# Antibody Fv variants against a BolA family transcriptional regulator

The target was a BolA family transcriptional regulator from Robiginitomaculaceae.

Target sequence: MGHIASLIKEKLEANFSPSHLEIIDQSHQHAHHAGAKAHAEQHGHAPGSGESHFHVIIVSEKFKGQGLLARHRAVMDVLADVMDGHVHALSLDAKAP

Starting Fv, numbered sequentially along its heavy (H:) and light (L:) chains: VH: EVQLVESGGGLVQPGGSLRLSCAASGFTVSWSQMNWVRQAPGKGLEWVGEIKDKDDEDTTHYAESVKGRFTISRDDSKNSLYLQMNSLKTEDTAVYYCARETFIITRRRLVNFGLDPWGQGTTVTVSS VL: DIVMTQTPLSLSVTPGQPASISCKSSQSLVNSEGNILLNWVLQKPGQSPQRLIYEASNRDSGVPDRFSGSGSGTDFTLKISRVEAEDVGVYYCMQLLELPTFGQGTKLEIK

The predicted pose of the binder on its target:
């Protein structure tokens, strides 16, 4: 697990106490995108260097009573610092038990 | 599994009204952003409109071709989405699909990343 | 409205041969975050549409790796490296930068 993935795990565990958490690095699927290139160059990384795109599967009781968009917003808020750095995009499967 | 099933299509005269239903299973419609897309016979896909989730106050947006005539709503008790079509025209003849929006978290906001899943469609024929 | 233009509108391909579909948008589909808001959608005969590719090049779950998408800005391509009988249908590009619009569709047939 890369450094950024470990940071994502730490933040999500601290804020959602999930019963299930998976963090999947999908960076190689996006290496040739203009956004991935621009983002990597802005932060001193070569395109396709890893940890720029993730998919997260998270199950937490804290998502009870929240809709899909609210769950995405809650995760986005928790990961704000991570999303300002090397990580360009994150897809999410957020479920309540 | 996530599934959408449309119903309520049929034959209607120009100027008439019809209400389409979209029943969802595997997710909650009231907490999802939903879309209607149509396909005229022998033609391509045309977006009709959207309804945002309850956290966005069920805000709706419509294609110019249907604005003022069509209304999207939902019923939480039936986990269903509706399309109310008034003042129907022959050019409204189409198969109508409902579909769920998906999202990607980017640096500063959620981005709409397309429609998945789509329902099986229901046919509306507007003819004299 | 963002106009999406597909070429060709129809393809007839021998099984096992490649296919390529072009999509051009009237303006860039890259948002301020660098996301490419272009999807490919497949409608197989007698079926509803299904998402095939998102963000120009990412295959949706269950999509075979013989499908690949590329492009940025205004020019996009969908390629099928070896066409199979199950690939027949109409392929649409779709933009999500503004209120959605679709290309005209490309009908893929087996000859």

All structures and binding effects described here were predicted by computation, and none is an experimental result.

## H:I105W

H:I105 in CDR-H3, changed here to tryptophan, lay against target H72, V75, M76 and L90 and shared a backbone hydrogen bond with L90. The modelled interaction became much weaker. No reliable pose emerged, but the indole was probably too bulky for this largely hydrophobic patch.

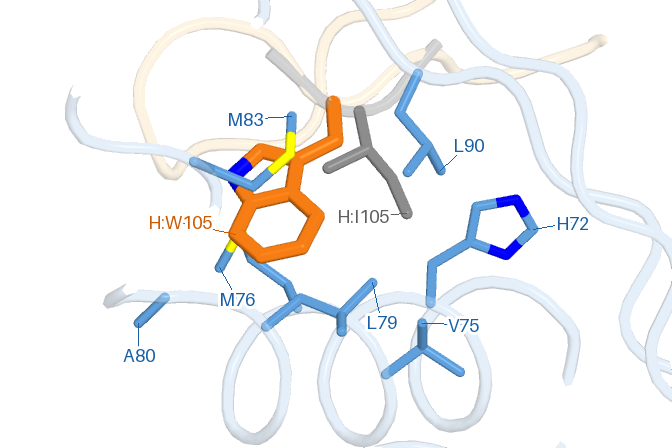
H:I105W, with the old side chain in gray, the new one in orange and target residues, including H72, V75, M76 and L90, in blue. Throughout, dashed lines are the polar contacts of just the one model drawn; some don't hold up in repeat predictions, and the text doesn't count them.

## L:E55H

In the starting design, L:E55 of CDR-L2 rested against target H33. Histidine in its place weakened the modelled interaction. The new contacts were uncertain, though losing a negative charge near a target histidine may have mattered.

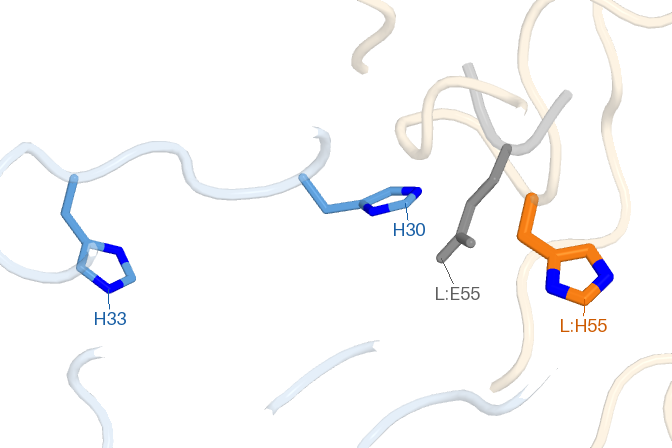
L:E55H beside target H30 and H33.

## L:E55Y

Tyrosine next replaced the same glutamate beside target H33. The modelled interaction was weaker than at the start, with no dependable pose. A large neutral ring may have been a poor substitute for an acid.

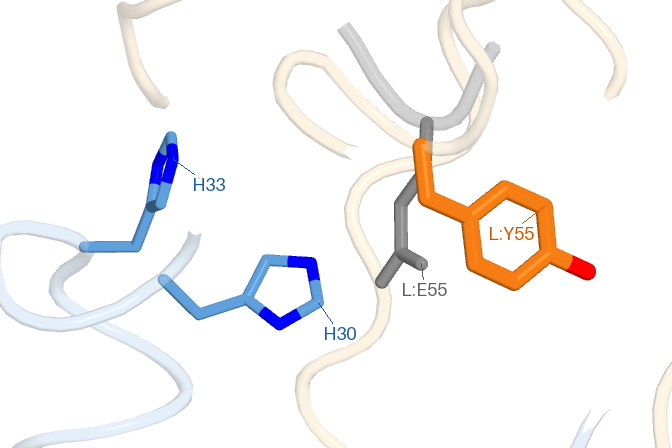
L:E55Y with target H30 and H33.

## H:I105L

Leucine replaced its isomer H:I105, which touched target H72, V75, M76 and L90. This weakened the modelled interaction and left the pose unsettled. Since size and hydrophobicity were preserved, the patch probably favored isoleucine's branching close to the backbone.

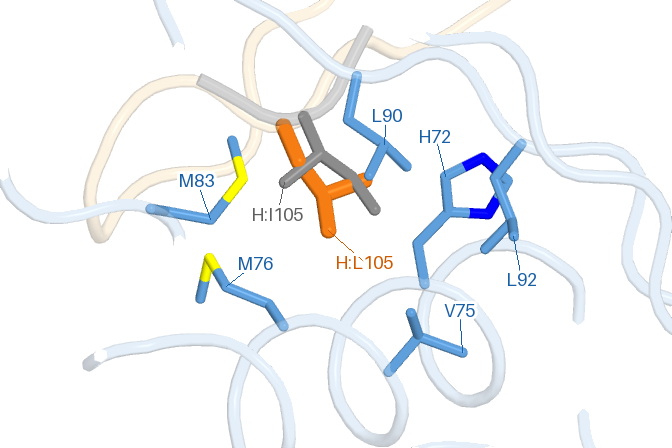
H:I105L among target H72, V75, M76 and L90.

## L:E55P

L:E55, the neighbor of target H33, was changed to proline. A weaker modelled interaction followed, without a clear pose. Proline removes the charge and constrains the backbone, and either effect could have contributed.

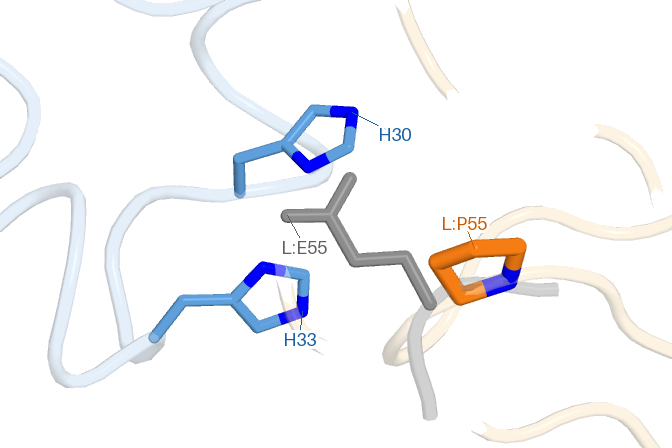
L:E55P laid onto the earlier design's pose, near target H30 and H33.

## H:F103N

Asparagine replaced H:F103, a CDR-H3 residue that only grazed target H72. The modelled interaction weakened sharply, and the binder could not be placed reliably. So slight a contact did not explain the loss; the ring may have supported the loop's shape.

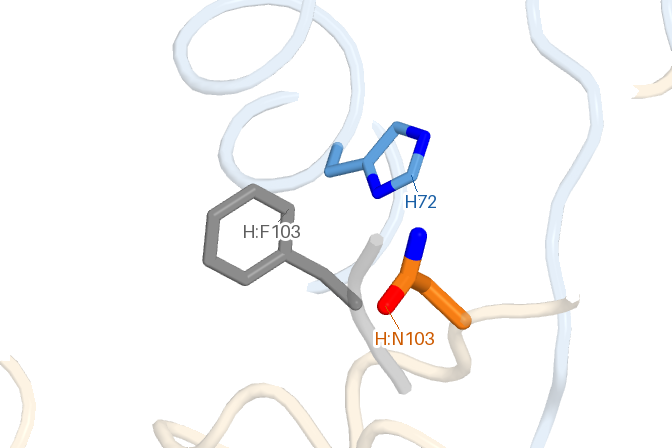
H:F103N beside target H72.

## H:I105H

Histidine was tried at H:I105, amid target H72, V75, M76 and L90. The result was a much weaker modelled interaction with no trustworthy pose. A flat, polar ring likely matched neither the shape nor the chemistry of the patch.

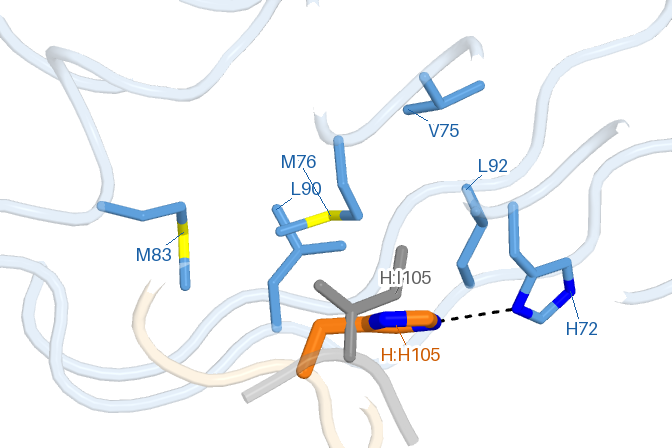
H:I105H among target H72, V75, M76 and L90.

## H:R107L

H:R107 in CDR-H3 formed a hydrogen bond with target H39. With leucine there, the modelled interaction got weaker. The pose was unresolved, but losing a long, charged hydrogen-bond donor was a plausible cause.

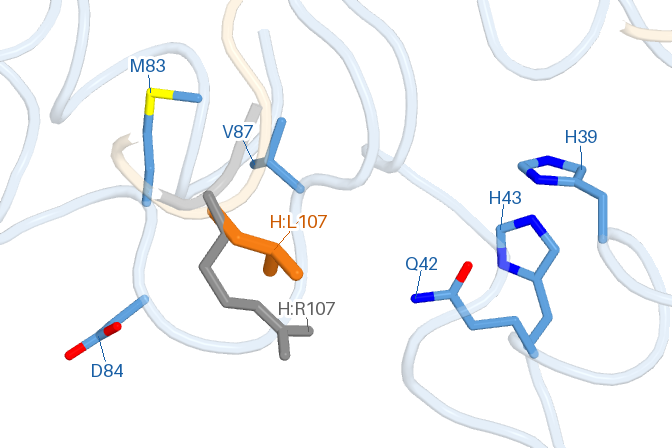
H:R107L with nearby target residues, including H39 and D84.

## L:Y54R

The framework residue L:Y54, which lightly brushed target Q26, became arginine. This made the modelled interaction far weaker and the pose uncertain. The contacts offered little explanation, although the tyrosine may have helped position neighboring loops. The starting Fv remained the best design so far.

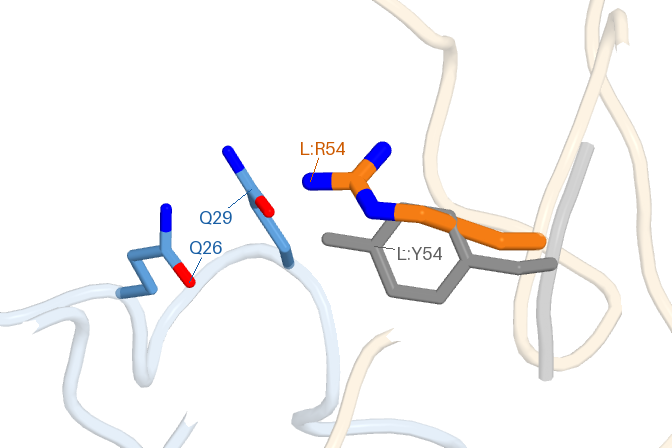
L:Y54R laid onto the earlier design's pose, near target Q26 and Q29.

## L:E55D

Aspartate shortened L:E55, which lay against target H33, by one methylene group. The modelled interaction grew stronger, and the change was carried forward.

L:D55 had no persistent target contact, but the pose shifted. H:W31 now met target R71, H:D53 hydrogen-bonded to the backbone of target L68, and H:L110 reached target R73. Of the four replacements here, only aspartate kept the negative charge. A shorter acid may have preserved favorable electrostatics while letting the heavy chain settle differently.

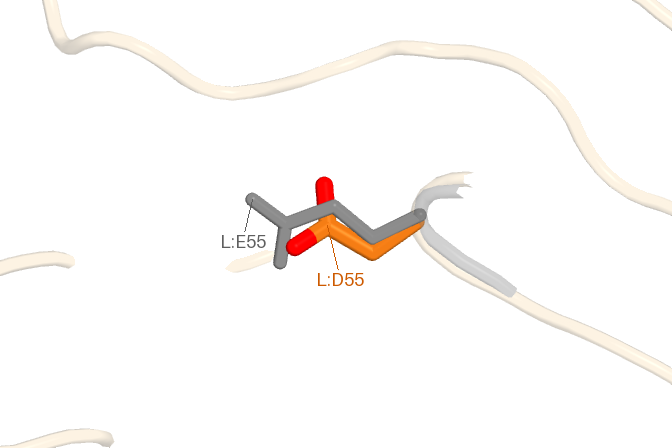
L:E55D, with the old binder laid onto the new pose and no target residue close enough to draw.

## H:L110M

In the best design so far, H:L110 of CDR-H3 sat against target H72 and R73. Changing it to methionine greatly weakened the modelled interaction. No clear pose resulted; the longer, more flexible side chain perhaps fitted less snugly than branched leucine.

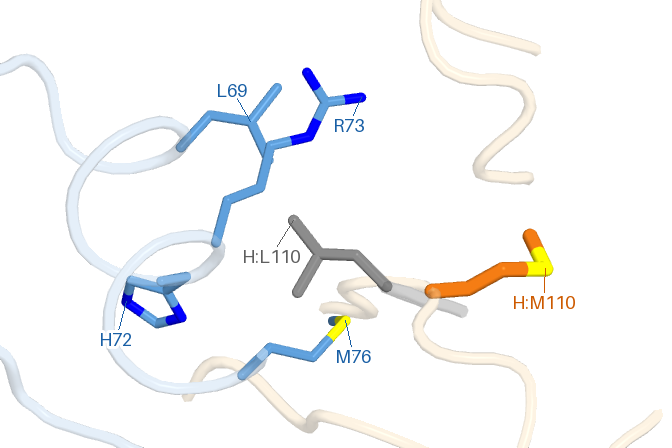
H:L110M with target L69, H72, R73 and M76.

## H:D55G

Glycine replaced H:D55 in CDR-H2, which made only glancing contact with target F63, G65, Q66, G67 and R71. The modelled interaction became much stronger, and this change was kept alongside L:E55D.

The glycine itself still only skimmed the target, but its neighbors gained contacts. H:D53 formed a salt bridge with target R71, while H:D56 lay against target G67 and hydrogen-bonded to the L68 backbone. Removing the side chain probably gave CDR-H2 the room or flexibility to bring these two acids into position.

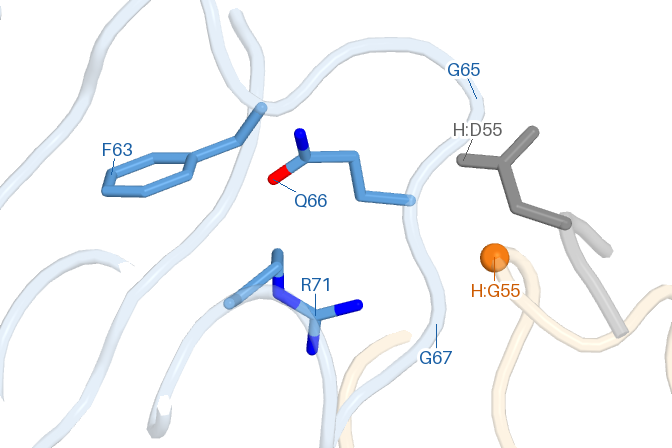
H:D55G near target F63, G65, Q66, G67 and R71.

## L:E33D

L:E33 in CDR-L1, by now salt-bridged to target R73, was shortened to aspartate. The modelled interaction was essentially unchanged, and the change was not kept. L:D33 had no lasting target contact, while L:S61 gained a hydrogen bond to the backbone of target Q29. The gain may have offset the loss, or the bridge may have contributed little.

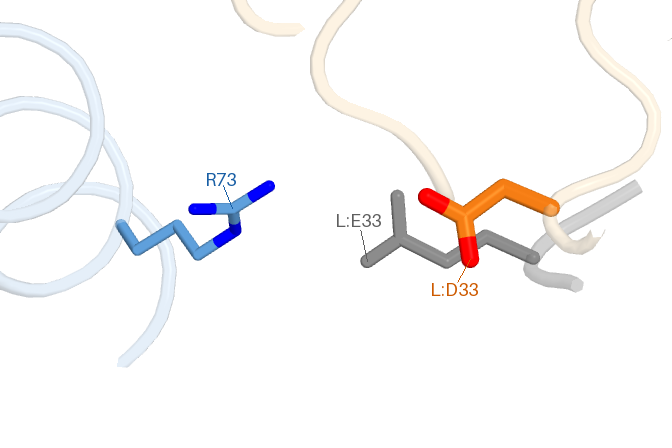
L:E33D beside target R73.

## H:R108G

H:R108 in CDR-H3 lay against target D84 and formed a salt bridge with it. Glycine left the modelled interaction about as strong as before and was not adopted. Only a faint contact with target M76 remained at this position. The bridge was apparently dispensable, as can happen when water competes for charged groups.

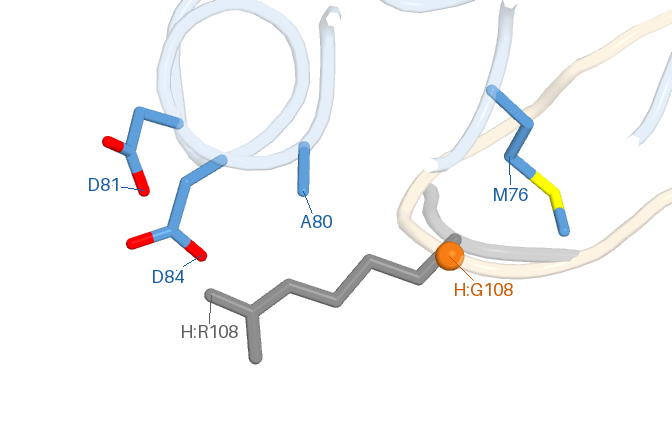
H:R108G with target M76, A80, D81 and D84.

## H:D56L

Leucine replaced H:D56, which touched target G67 and hydrogen-bonded to the L68 backbone. The modelled interaction was far weaker than in the best design so far. No reliable pose remained, probably because a hydrocarbon side chain could not supply that hydrogen bond.

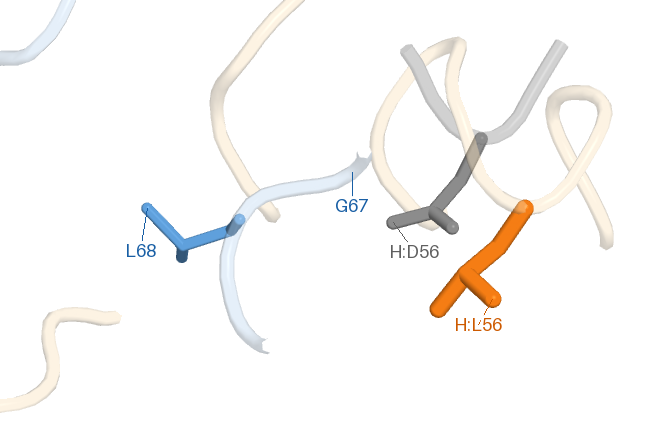
H:D56L beside target G67 and L68.

## H:D53E

H:D53 in CDR-H2, resting on target L68 and salt-bridged to R71, was lengthened to glutamate. The modelled interaction weakened greatly.

In a shifted pose, H:E53 touched target G67 and hydrogen-bonded to the backbones of L68 and L69, but the salt bridge was gone. H:T28 lost its hydrogen bond to target K95, and H:W31 lost both its backbone hydrogen bond to target R71 and its contact with A96. The extra length seemed to gain local bonds at the cost of displacing CDR-H1.

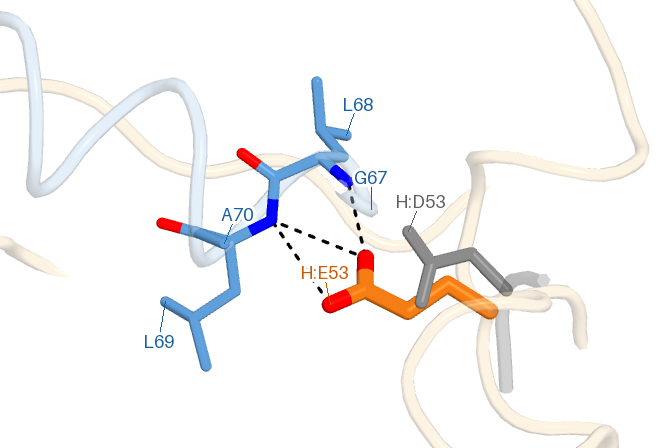
H:D53E, with the old binder laid onto the new pose, near target G67, L68, L69 and A70.

## H:Q33W

H:Q33 in CDR-H1, which scarcely reached target L68, became tryptophan. This strengthened the modelled interaction, and the change was retained. H:W33 lay against both target L68 and L69, suggesting that its broad ring covered hydrophobic surface that glutamine had left open.

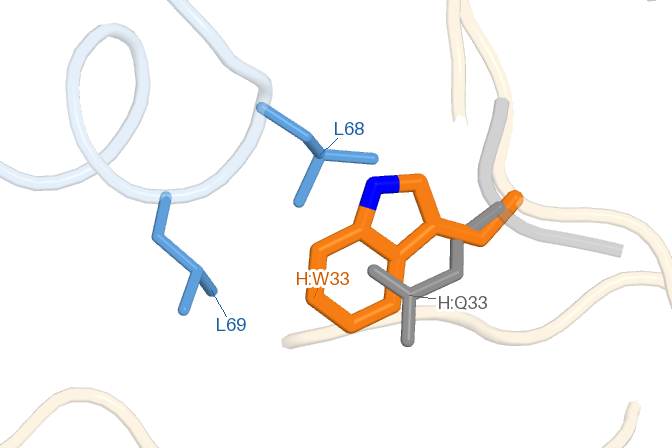
H:Q33W beside target L68 and L69.

## H:Q33W/H:D55G/L:E55D

The best design overall combined these three changes, and its modelled interaction was much stronger than that of the starting Fv.

Final sequence: VH: EVQLVESGGGLVQPGGSLRLSCAASGFTVSWSWMNWVRQAPGKGLEWVGEIKDKGDEDTTHYAESVKGRFTISRDDSKNSLYLQMNSLKTEDTAVYYCARETFIITRRRLVNFGLDPWGQGTTVTVSS VL: DIVMTQTPLSLSVTPGQPASISCKSSQSLVNSEGNILLNWVLQKPGQSPQRLIYDASNRDSGVPDRFSGSGSGTDFTLKISRVEAEDVGVYYCMQLLELPTFGQGTKLEIK

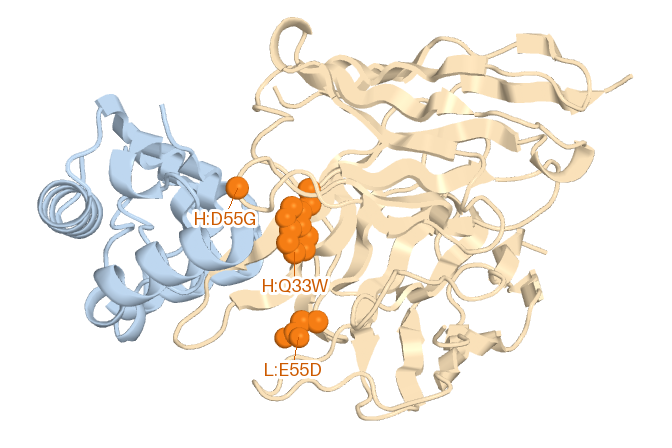
The final complex, with the target in pale blue, the binder in pale orange and the changes H:Q33W/H:D55G/L:E55D as orange spheres.

## What the predictions favor

The heavy chain carried most of the confidently predicted final interface. Against target H72, V75, M76 and L90, the predictions favored isoleucine at H:105 over leucine, histidine or tryptophan. They preferred leucine to methionine at H:110, beside target L69, H72 and R73, and favored aromatic rings at H:33 and H:103, both of which finally lay on target L68 and L69.

Around target G67, L68 and R71, the preferred arrangement was two short acids, H:D53 and H:D56, with glycine at H:55. In the final design, that glycine shared a backbone hydrogen bond with target G67. The predictions also favored arginine at H:107, which ended up paired with target D84, along with tyrosine at L:54 and aspartate at L:55. The salt bridges from L:E33 and H:R108 each appeared expendable.

The predictions argued against bulky or polar rings at H:105, leucine in place of the hydrogen-bonding H:D56 or H:R107, and polar replacements for aromatics that merely looked idle. Even conservative changes called for care: one methylene group removed at L:55 strengthened the modelled interaction, whereas one added at H:53 greatly weakened it.